# Editing a minibinder against a LytTR domain

The surface we are looking at is mostly β-strand, bordered by loops and the start of a helix, with exposed aromatic rings among charged and polar side chains. It belongs to a LytTR family DNA-binding domain-containing protein from Lactobacillaceae. An 85-residue minibinder covered it with its second and third helices and the loop leading into the second.

None of these binders was made or tested; every structure and binding effect is a prediction.

Target sequence: MVQIDQIIAIEVFENELTIYTHEKIYRLRGQLKKMTERINDGNFVQISKNTVINLNHLDSLETAFSGNMTAFLTDDLKFSVSRKYLTELKGQLGM

Starting binder: EPTMTLEEALEEAIRLYAEWAAAGGNADDPDEDEAIFQAVARVAHKHLSLEDRQIFRSFLIDNRGLFAAGRDDELRRRFEELLAQ

The two are predicted to dock like this:
């Protein structure tokens, strides 16, 4: 299993998880909710219907189109934060 | 195996946003905005290499408003500039 602290972000499309790490990108069958439950780490926060990020790898948040935000992560990764998930993310960041 | 080039993915994204707009898509509605964004992201996931997917995601995020506004020629120009780098 990939070490949890190496995980930058997790993305799901049609039950295919993509796990982004510094060294490698892993692809496996699964559901985002079950993977997040297995990780069981409070630093993993959902930012859209299909994406969870590790706050330990979050570099910055910037405003984006129509009330969305962009999360800039390590390794030049960036993901859209959906408006519906902003309150939870800001709460986890003490904002 | 990838089944699209980046240019093909751009044109498909433009087509999907145009269909969405014609069906009454509204970027101010969070559910409608999320749905079209994810539909386009799904195309990239399904058809692009991992490397191209990351390039396309960045472009989609940076230009989301132009997609929603149907600024197709501006999108194509910006994409050509991106690929020329």
């Amino acid at each position: 299993m990939v070490q949890i602290d190496q995980i930058i972000a997790i993305e799901v499309f049609e039950n295919e998880l993509t796990i982004y790490t510094h060294e490698k990108i892993y692809r496996l069958r699964g559901q985002l909710k079950k993977m997040t439950e297995r990780i069981n780490d409070g630093n993993f926060v959902q930012i859209s219907k299909n994406t969870v990020i590790n706050l330990n790898h979050l570099d910055s948040l910037e405003t984006a189109f129509s009330g969305n935000m962009t999360a800039f992560l390590t390794d030049d990764l960036k993901f859209s934060v959906s408006r519906k998930y902003l309150t939870e993310l800001k709460g986890q960041l003490g904002m | 195996e990838p089944t699209m080039t980046l240019e093909e993915a751009l044109e498909e994204a433009i087509r999907l946003y145009a269909e969405w707009a014609a069906a009454g898509g509204n970027a101010d509605d969070p559910d409608e905005d999320e749905a079209i964004f994810q539909a386009v992201a799904r195309v990239a996931h399904k058809h692009l290499s991992l490397e191209d997917r990351q390039i396309f995601r960045s472009f989609l995020i940076d230009n989301r408003g132009l997609f929603a506004a149907g600024r197709d020629d501006e999108l194509r120009r910006r994409f050509e500039e991106l690929l020329a780098q």

Each mutant was built on, and compared with, the best design up to that point, which I'll call the parent.

## 1. Asp62→Gly

Asp62→Gly seemed to diminish predicted affinity sharply. The binder's Asp62, in the third helix, had formed a salt bridge with the target's Lys78, and the mutant could not be placed reliably. Glycine removes the charge and also favors helix less, so either might have mattered.

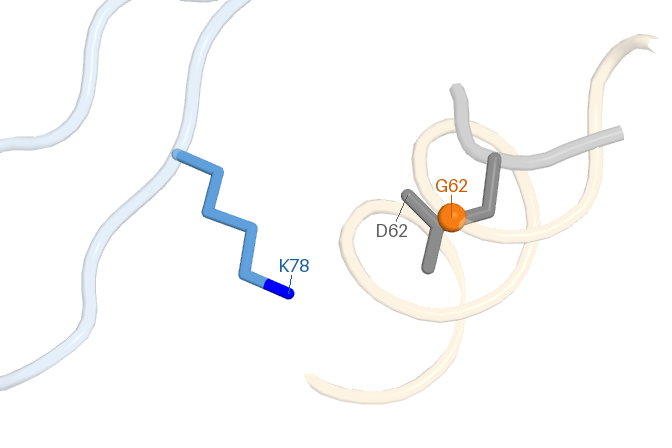
Asp62→Gly near the target's Lys78, with the old side chain in gray, the new in orange and target residues in blue. Here and below, any dashes link polar atoms that lie close in one sampled model; a bond that most other predictions lack is treated as absent in the text.

## 2. Asp62→Gln

With Asp62→Gln on the binder, predicted affinity fell far below the parent's. Again no dependable binding arrangement emerged. Glutamine suits a helix and can hydrogen-bond, but it is neutral. Both replacements therefore point to a need for negative charge opposite the target's Lys78.

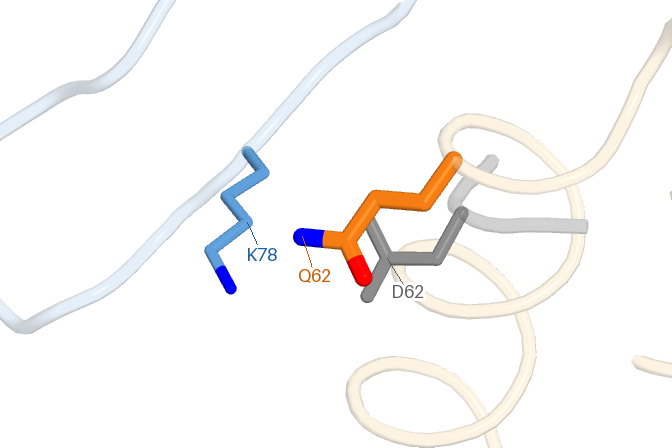
Asp62→Gln beside the target's Lys78.

## 3. Ala27→Val/Arg64→Gln

The modelled grip of the Ala27→Val/Arg64→Gln mutant tightened, and it became the parent. Both positions, one in the loop and one in the third helix, still rested against the target's Phe65. Val27 kept a backbone hydrogen bond to the target's Arg83 but lost the one to Ser66, and Gln64 lacked the arginine's bond to the target's Ser80.

Elsewhere, the binder's Asp31 settled against the target's Lys84, and its Glu34 bonded to the backbone of the target's Lys49. Valine may offer the phenyl ring more nonpolar surface, but we cannot divide the credit between the edits.

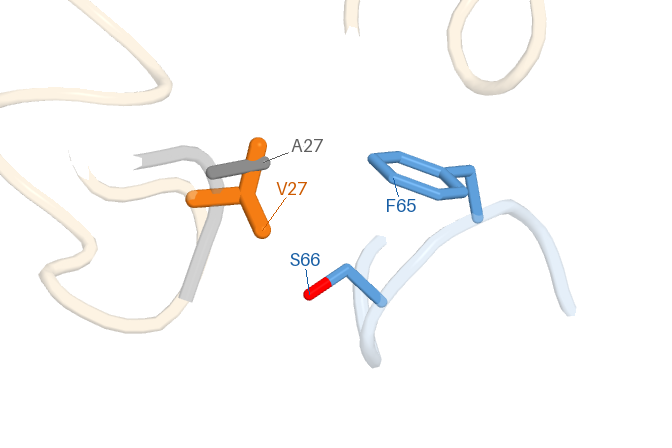
Ala27→Val with the target's Phe65 and Ser66.

## 4. Ala41→Ile

Ala41→Ile appeared to cut predicted affinity severely. Like the alanine, this second-helix isoleucine touched the target's Phe13, but the binder's nearby His45 switched its hydrogen bond from the target's Glu16 to Glu11. I read that as crowding, with a branched side chain disturbing how the helix sat.

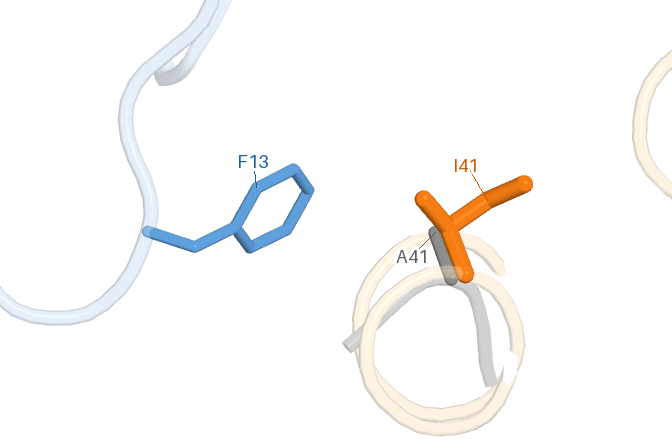
Ala41→Ile next to the target's Phe13.

## 5. Glu34→Val/Ala68→Leu

With Glu34→Val/Ala68→Leu, computed affinity dropped steeply. The model found no convincing complex. From the second helix, Glu34 had hydrogen-bonded to the target's Ser82 and Lys49 backbone, which a valine side chain cannot do. Ala68, in the third helix, had touched the target's Phe65, where leucine may not fit. Either edit could be responsible.

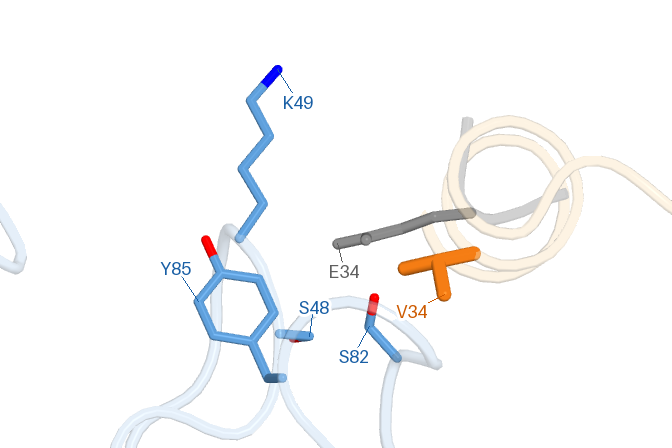
Glu34→Val among the target's Ser48, Lys49, Ser82 and Tyr85.

## 6. Glu34→Gln/Arg42→Val

The predicted hold of the Glu34→Gln/Arg42→Val mutant loosened greatly. Its position on the target was uncertain. Glutamine preserves the reach of Glu34 without its charge, while valine is much shorter than the second-helix arginine that had lain along the target's Phe13 and Glu14. Both losses are plausible causes.

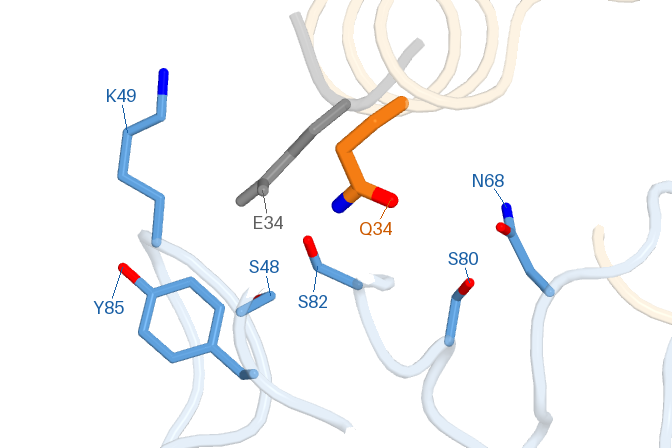
Glu34→Gln with the target's Lys49, Ser82 and neighboring residues.

## 7. Leu50→Met/Arg57→Tyr

Leu50→Met/Arg57→Tyr seemed to weaken predicted binding drastically. No trustworthy placement remained. In the third helix, Leu50 had met the target's Ile25, while Arg57 had paired with its Glu11, hydrogen-bonded to Tyr20 and leaned on Phe79. Trading a flexible cation for a rigid ring is the bigger chemical change, though it was never tried alone.

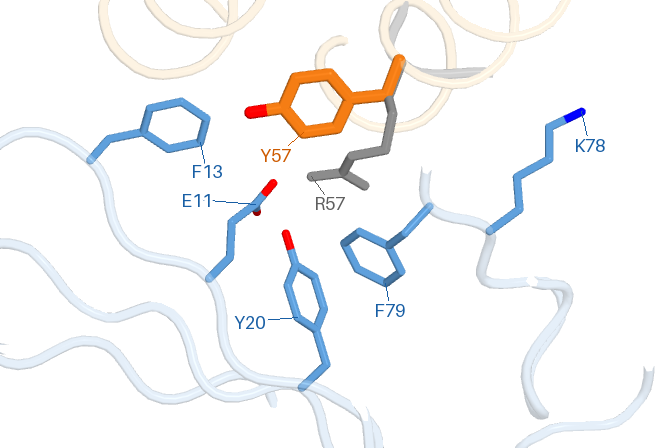
Arg57→Tyr laid onto the parent's pose, near the target's Glu11, Tyr20 and Phe79.

## 8. Glu34→Tyr/Ile61→His

With Glu34→Tyr/Ile61→His, expected affinity was much lower than the parent's. This mutant could not be docked with any certainty either. Ile61, in the third helix, had nestled against the target's Thr70, Lys78 and Phe79. A polar ring may suit that patch poorly, but the hydrogen-bonding carboxylate of Glu34 disappeared at the same time.

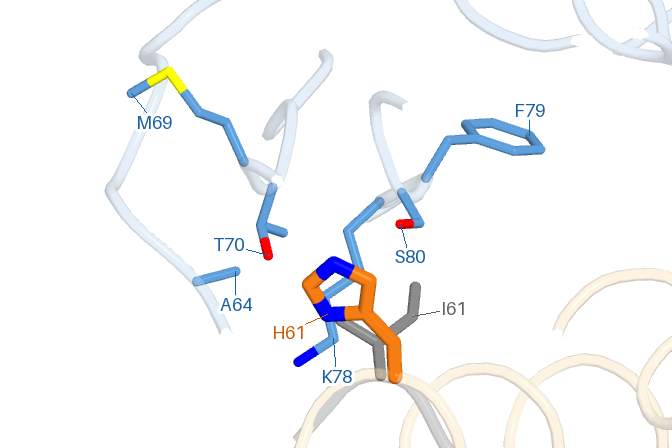
Ile61→His superimposed on the parent's pose, with the target's Thr70, Lys78, Phe79 and Ser80.

## 9. Pro30→Leu

The modelled grip of the Pro30→Leu mutant slackened markedly. Near the start of the second helix, leucine touched the target's Arg83 and Lys84 just as proline had. The change showed up elsewhere: the binder's Val27, Gln64 and Ala68 all left the target's Phe65. Proline's rigid backbone may have kept this end of the binder in position.

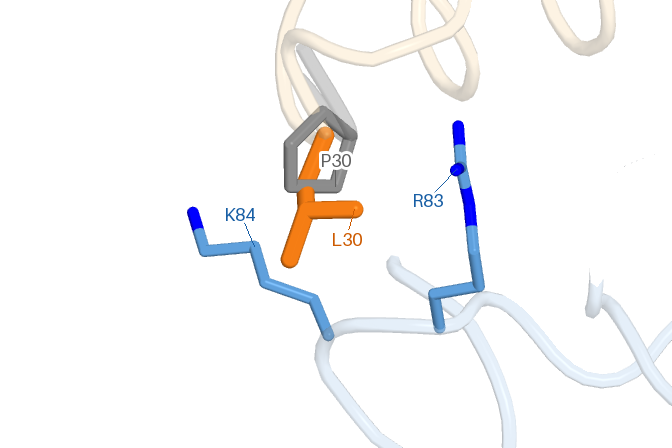
Pro30→Leu alongside the target's Arg83 and Lys84.

## 10. Asp33→Ser

Asp33→Ser appeared to cost a great deal of predicted affinity. From the second helix, Asp33 had made a salt bridge with the target's Arg83 and a hydrogen bond with its Asn68. Serine only grazed the arginine, probably lacking both the reach and the charge for this job.

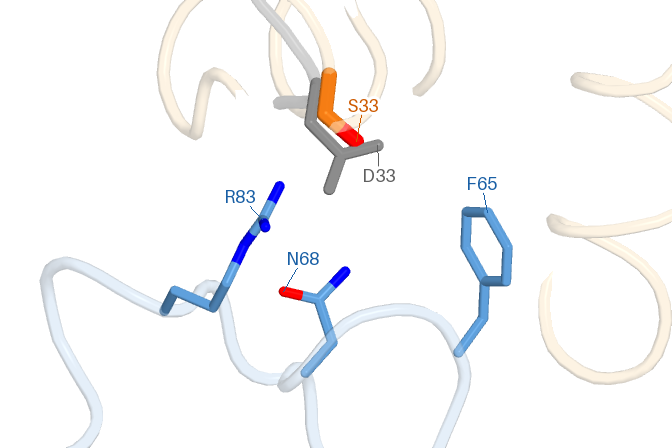
Asp33→Ser with the target's Phe65, Asn68 and Arg83.

## 11. Leu50→Val

With Leu50→Val, predicted affinity decreased relative to the parent. Both side chains touched the target's Ile25, so the contacts alone don't explain it. Valine is shorter and less comfortable in a helix, which may have made for a poorer fit.

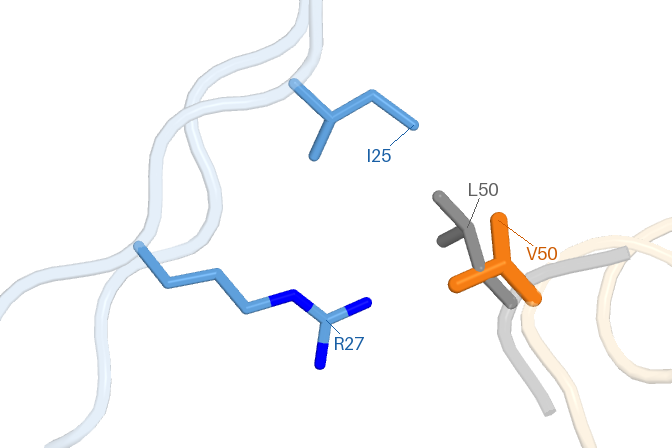
Leu50→Val near the target's Ile25 and Arg27.

## 12. Asp29→Ser/Glu34→Trp

The computed hold of the Asp29→Ser/Glu34→Trp mutant weakened dramatically. The model could not settle on a complex. Asp29, in the loop, had only brushed the target's Arg83, whereas tryptophan put a large ring where Glu34 had bonded to the target's Lys49 and Ser82. I suspect the tryptophan, although Asp29 might have helped shape the loop.

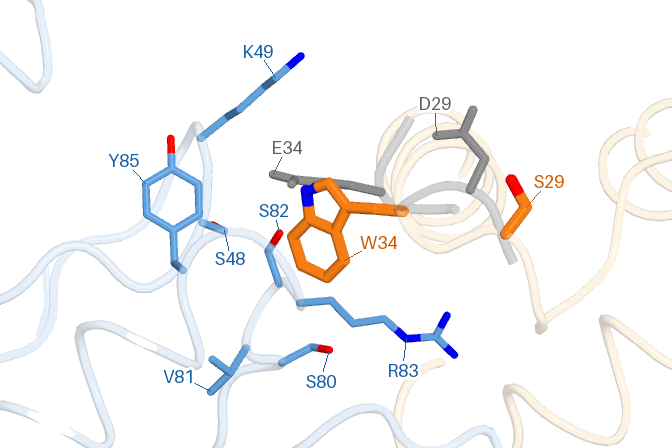
Glu34→Trp and Asp29→Ser, with the target's Lys49, Ser82, Arg83 and nearby residues.

## 13. Phe37→Val

Phe37→Val seemed to diminish predicted affinity. The ring had reached from the second helix to the target's Ser80. Valine made no lasting contact, and the binder's Asp31 no longer lay snugly against the target's Lys84. The larger side chain probably filled space between the proteins.

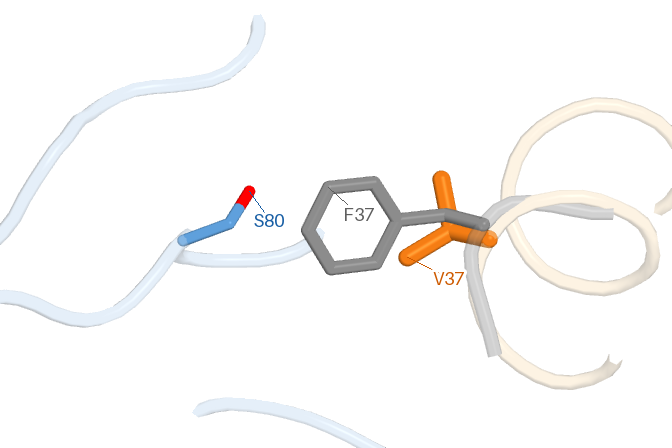
Phe37→Val opposite the target's Ser80.

## 14. Arg53→Glu

With Arg53→Glu, predicted affinity increased, and this mutant became the parent. The binder's Arg53, in the third helix, had sat close to the target's Arg27, positive against positive. Glutamate turned that into a salt bridge. The binder's His45 also gained a hydrogen bond to that arginine, and its Gln54 moved against the target's Tyr20.

There were costs. Glu53 lay near the target's similarly charged Glu11, the binder's Arg57 lost its bond to the target's Tyr20, and Ile61 left the target's Thr70. The new charge pairing apparently outweighed them.

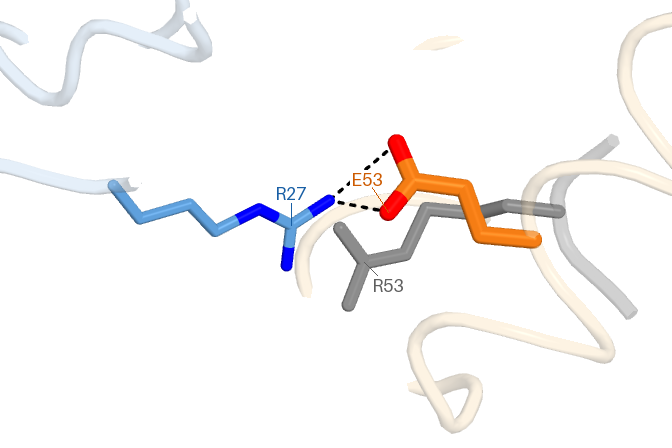
Arg53→Glu beside the target's Arg27.

## 15. Gln54→Pro

The modelled grip of the Gln54→Pro mutant loosened. Gln54 had hydrogen-bonded to the target's Tyr20 and rested on both that ring and Ile25; proline kept none of this. The binder's His45 and Leu50 also lost their links to the target's Arg27 and Ile25, respectively. Proline cannot donate a backbone hydrogen bond and may have distorted the third helix.

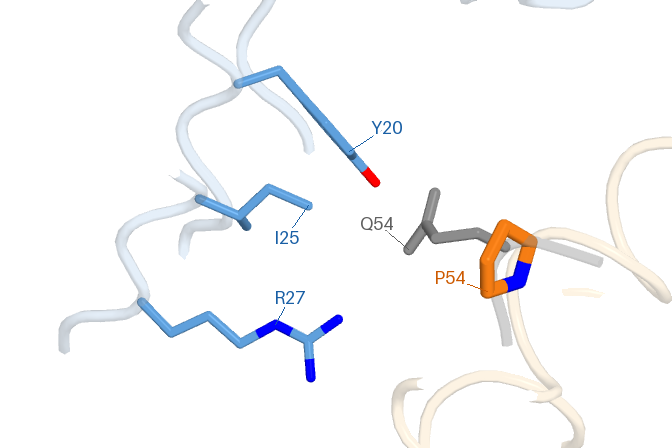
Gln54→Pro with the target's Tyr20, Ile25 and Arg27.

## 16. Ala41→Gly

Ala41→Gly appeared to enhance predicted affinity, and was carried into the new parent. Glycine scarcely reached the target's Phe13, but the binder's His45 now fitted against the target's Glu16. Recall that isoleucine here fared much worse than alanine. Together, the results suggest that less bulk lets the helix seat better.

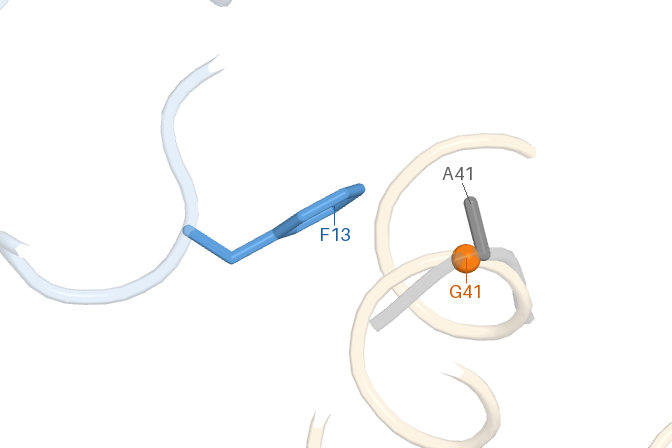
Ala41→Gly next to the target's Phe13.

## 17. Ile14→Gln

With Ile14→Gln, predicted affinity roughly matched the parent's. This position lies in the first helix, and neither side chain made persistent contact with the target, which probably explains the indifference. The parent was retained.

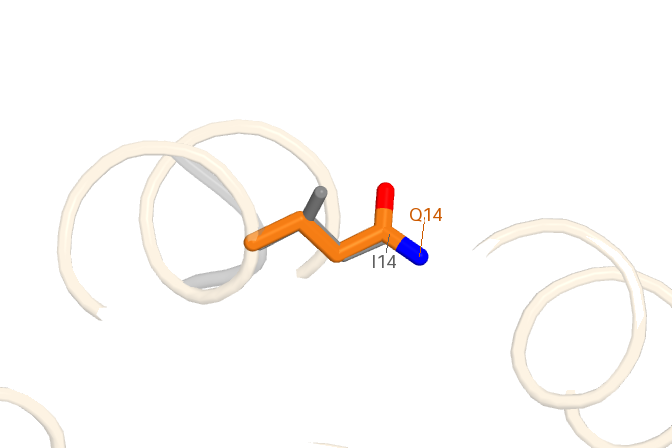
Ile14→Gln, with no target residue close enough to be drawn.

## 18. Asp28→Glu/Arg42→Met

The expected grip of the Asp28→Glu/Arg42→Met mutant neither tightened nor loosened appreciably, so the parent stayed. In the loop, Asp28 had skimmed the target's Ser66 and Arg83, while Glu28 made a backbone hydrogen bond to that arginine. Met42 covered the target's Phe13 and Glu14 as Arg42 had. Length may matter more than charge at position 42, unless the two edits offset each other.

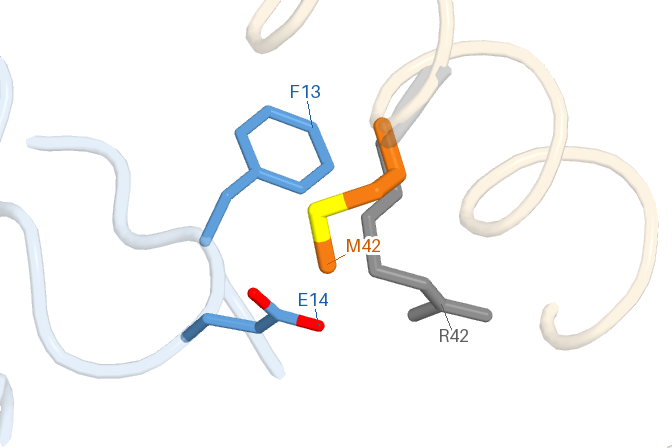
Arg42→Met with the target's Phe13 and Glu14.

## 19. Asp33→Tyr/Glu34→Ser

Asp33→Tyr/Glu34→Ser seemed to lower predicted affinity. Tyr33 found the target's Phe65 but gave up the aspartate's bonds to Asn68 and Arg83. Ser34 retained none of the glutamate's contacts with the target's Ser48, Lys49 and Ser82, and the binder's Gln38 lost its hydrogen bond to the target's Asn50. An aromatic contact apparently did not make up for those polar losses.

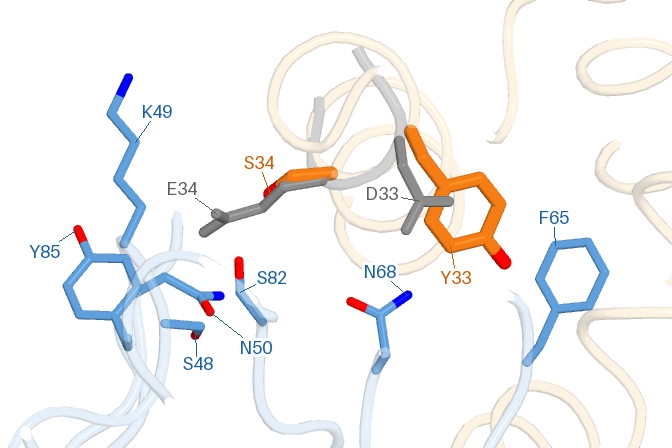
Glu34→Ser and Asp33→Tyr, with the target's Lys49, Phe65, Asn68, Ser82 and neighbors.

## What this target favors

The best design was mutant 16, carrying Ala27→Val/Ala41→Gly/Arg53→Glu/Arg64→Gln. It was predicted to bind far better than the start, with a confidently modelled interface in which its Gln64 did hydrogen-bond to the target's Ser80.

Final binder: EPTMTLEEALEEAIRLYAEWAAAGGNVDDPDEDEAIFQAVGRVAHKHLSLEDEQIFRSFLIDNQGLFAAGRDDELRRRFEELLAQ

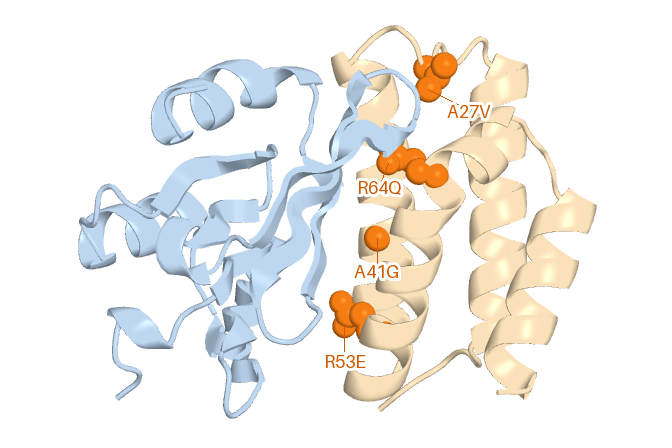
The whole final complex, with the target in pale blue, the binder in pale orange and side chains that differ from the start as orange spheres.

The predictions favor acidic side chains opposite the target's basic ones: the binder's Asp62 for Lys78, Asp33 for Arg83 and Glu53 for Arg27. They also favor keeping the binder's Glu34 by the target's Lys49 and Ser82, although it was only ever replaced alongside another edit.

Size needs matching site by site. The models preferred glycine at binder position 41 over the target's Phe13, but the larger Phe37 against the target's Ser80 and Leu50 against its Ile25. They favored the binder's Pro30 at the head of the second helix and its Gln54 against the target's Tyr20. Support for the binder's Val27, Gln64, Arg57 and Ile61, and for a long side chain at 42, comes only from paired edits.

The predictions argue against neutralizing those acidic partners, facing the target's Arg27 with a positive charge, adding bulk at binder position 41, or putting proline at position 54.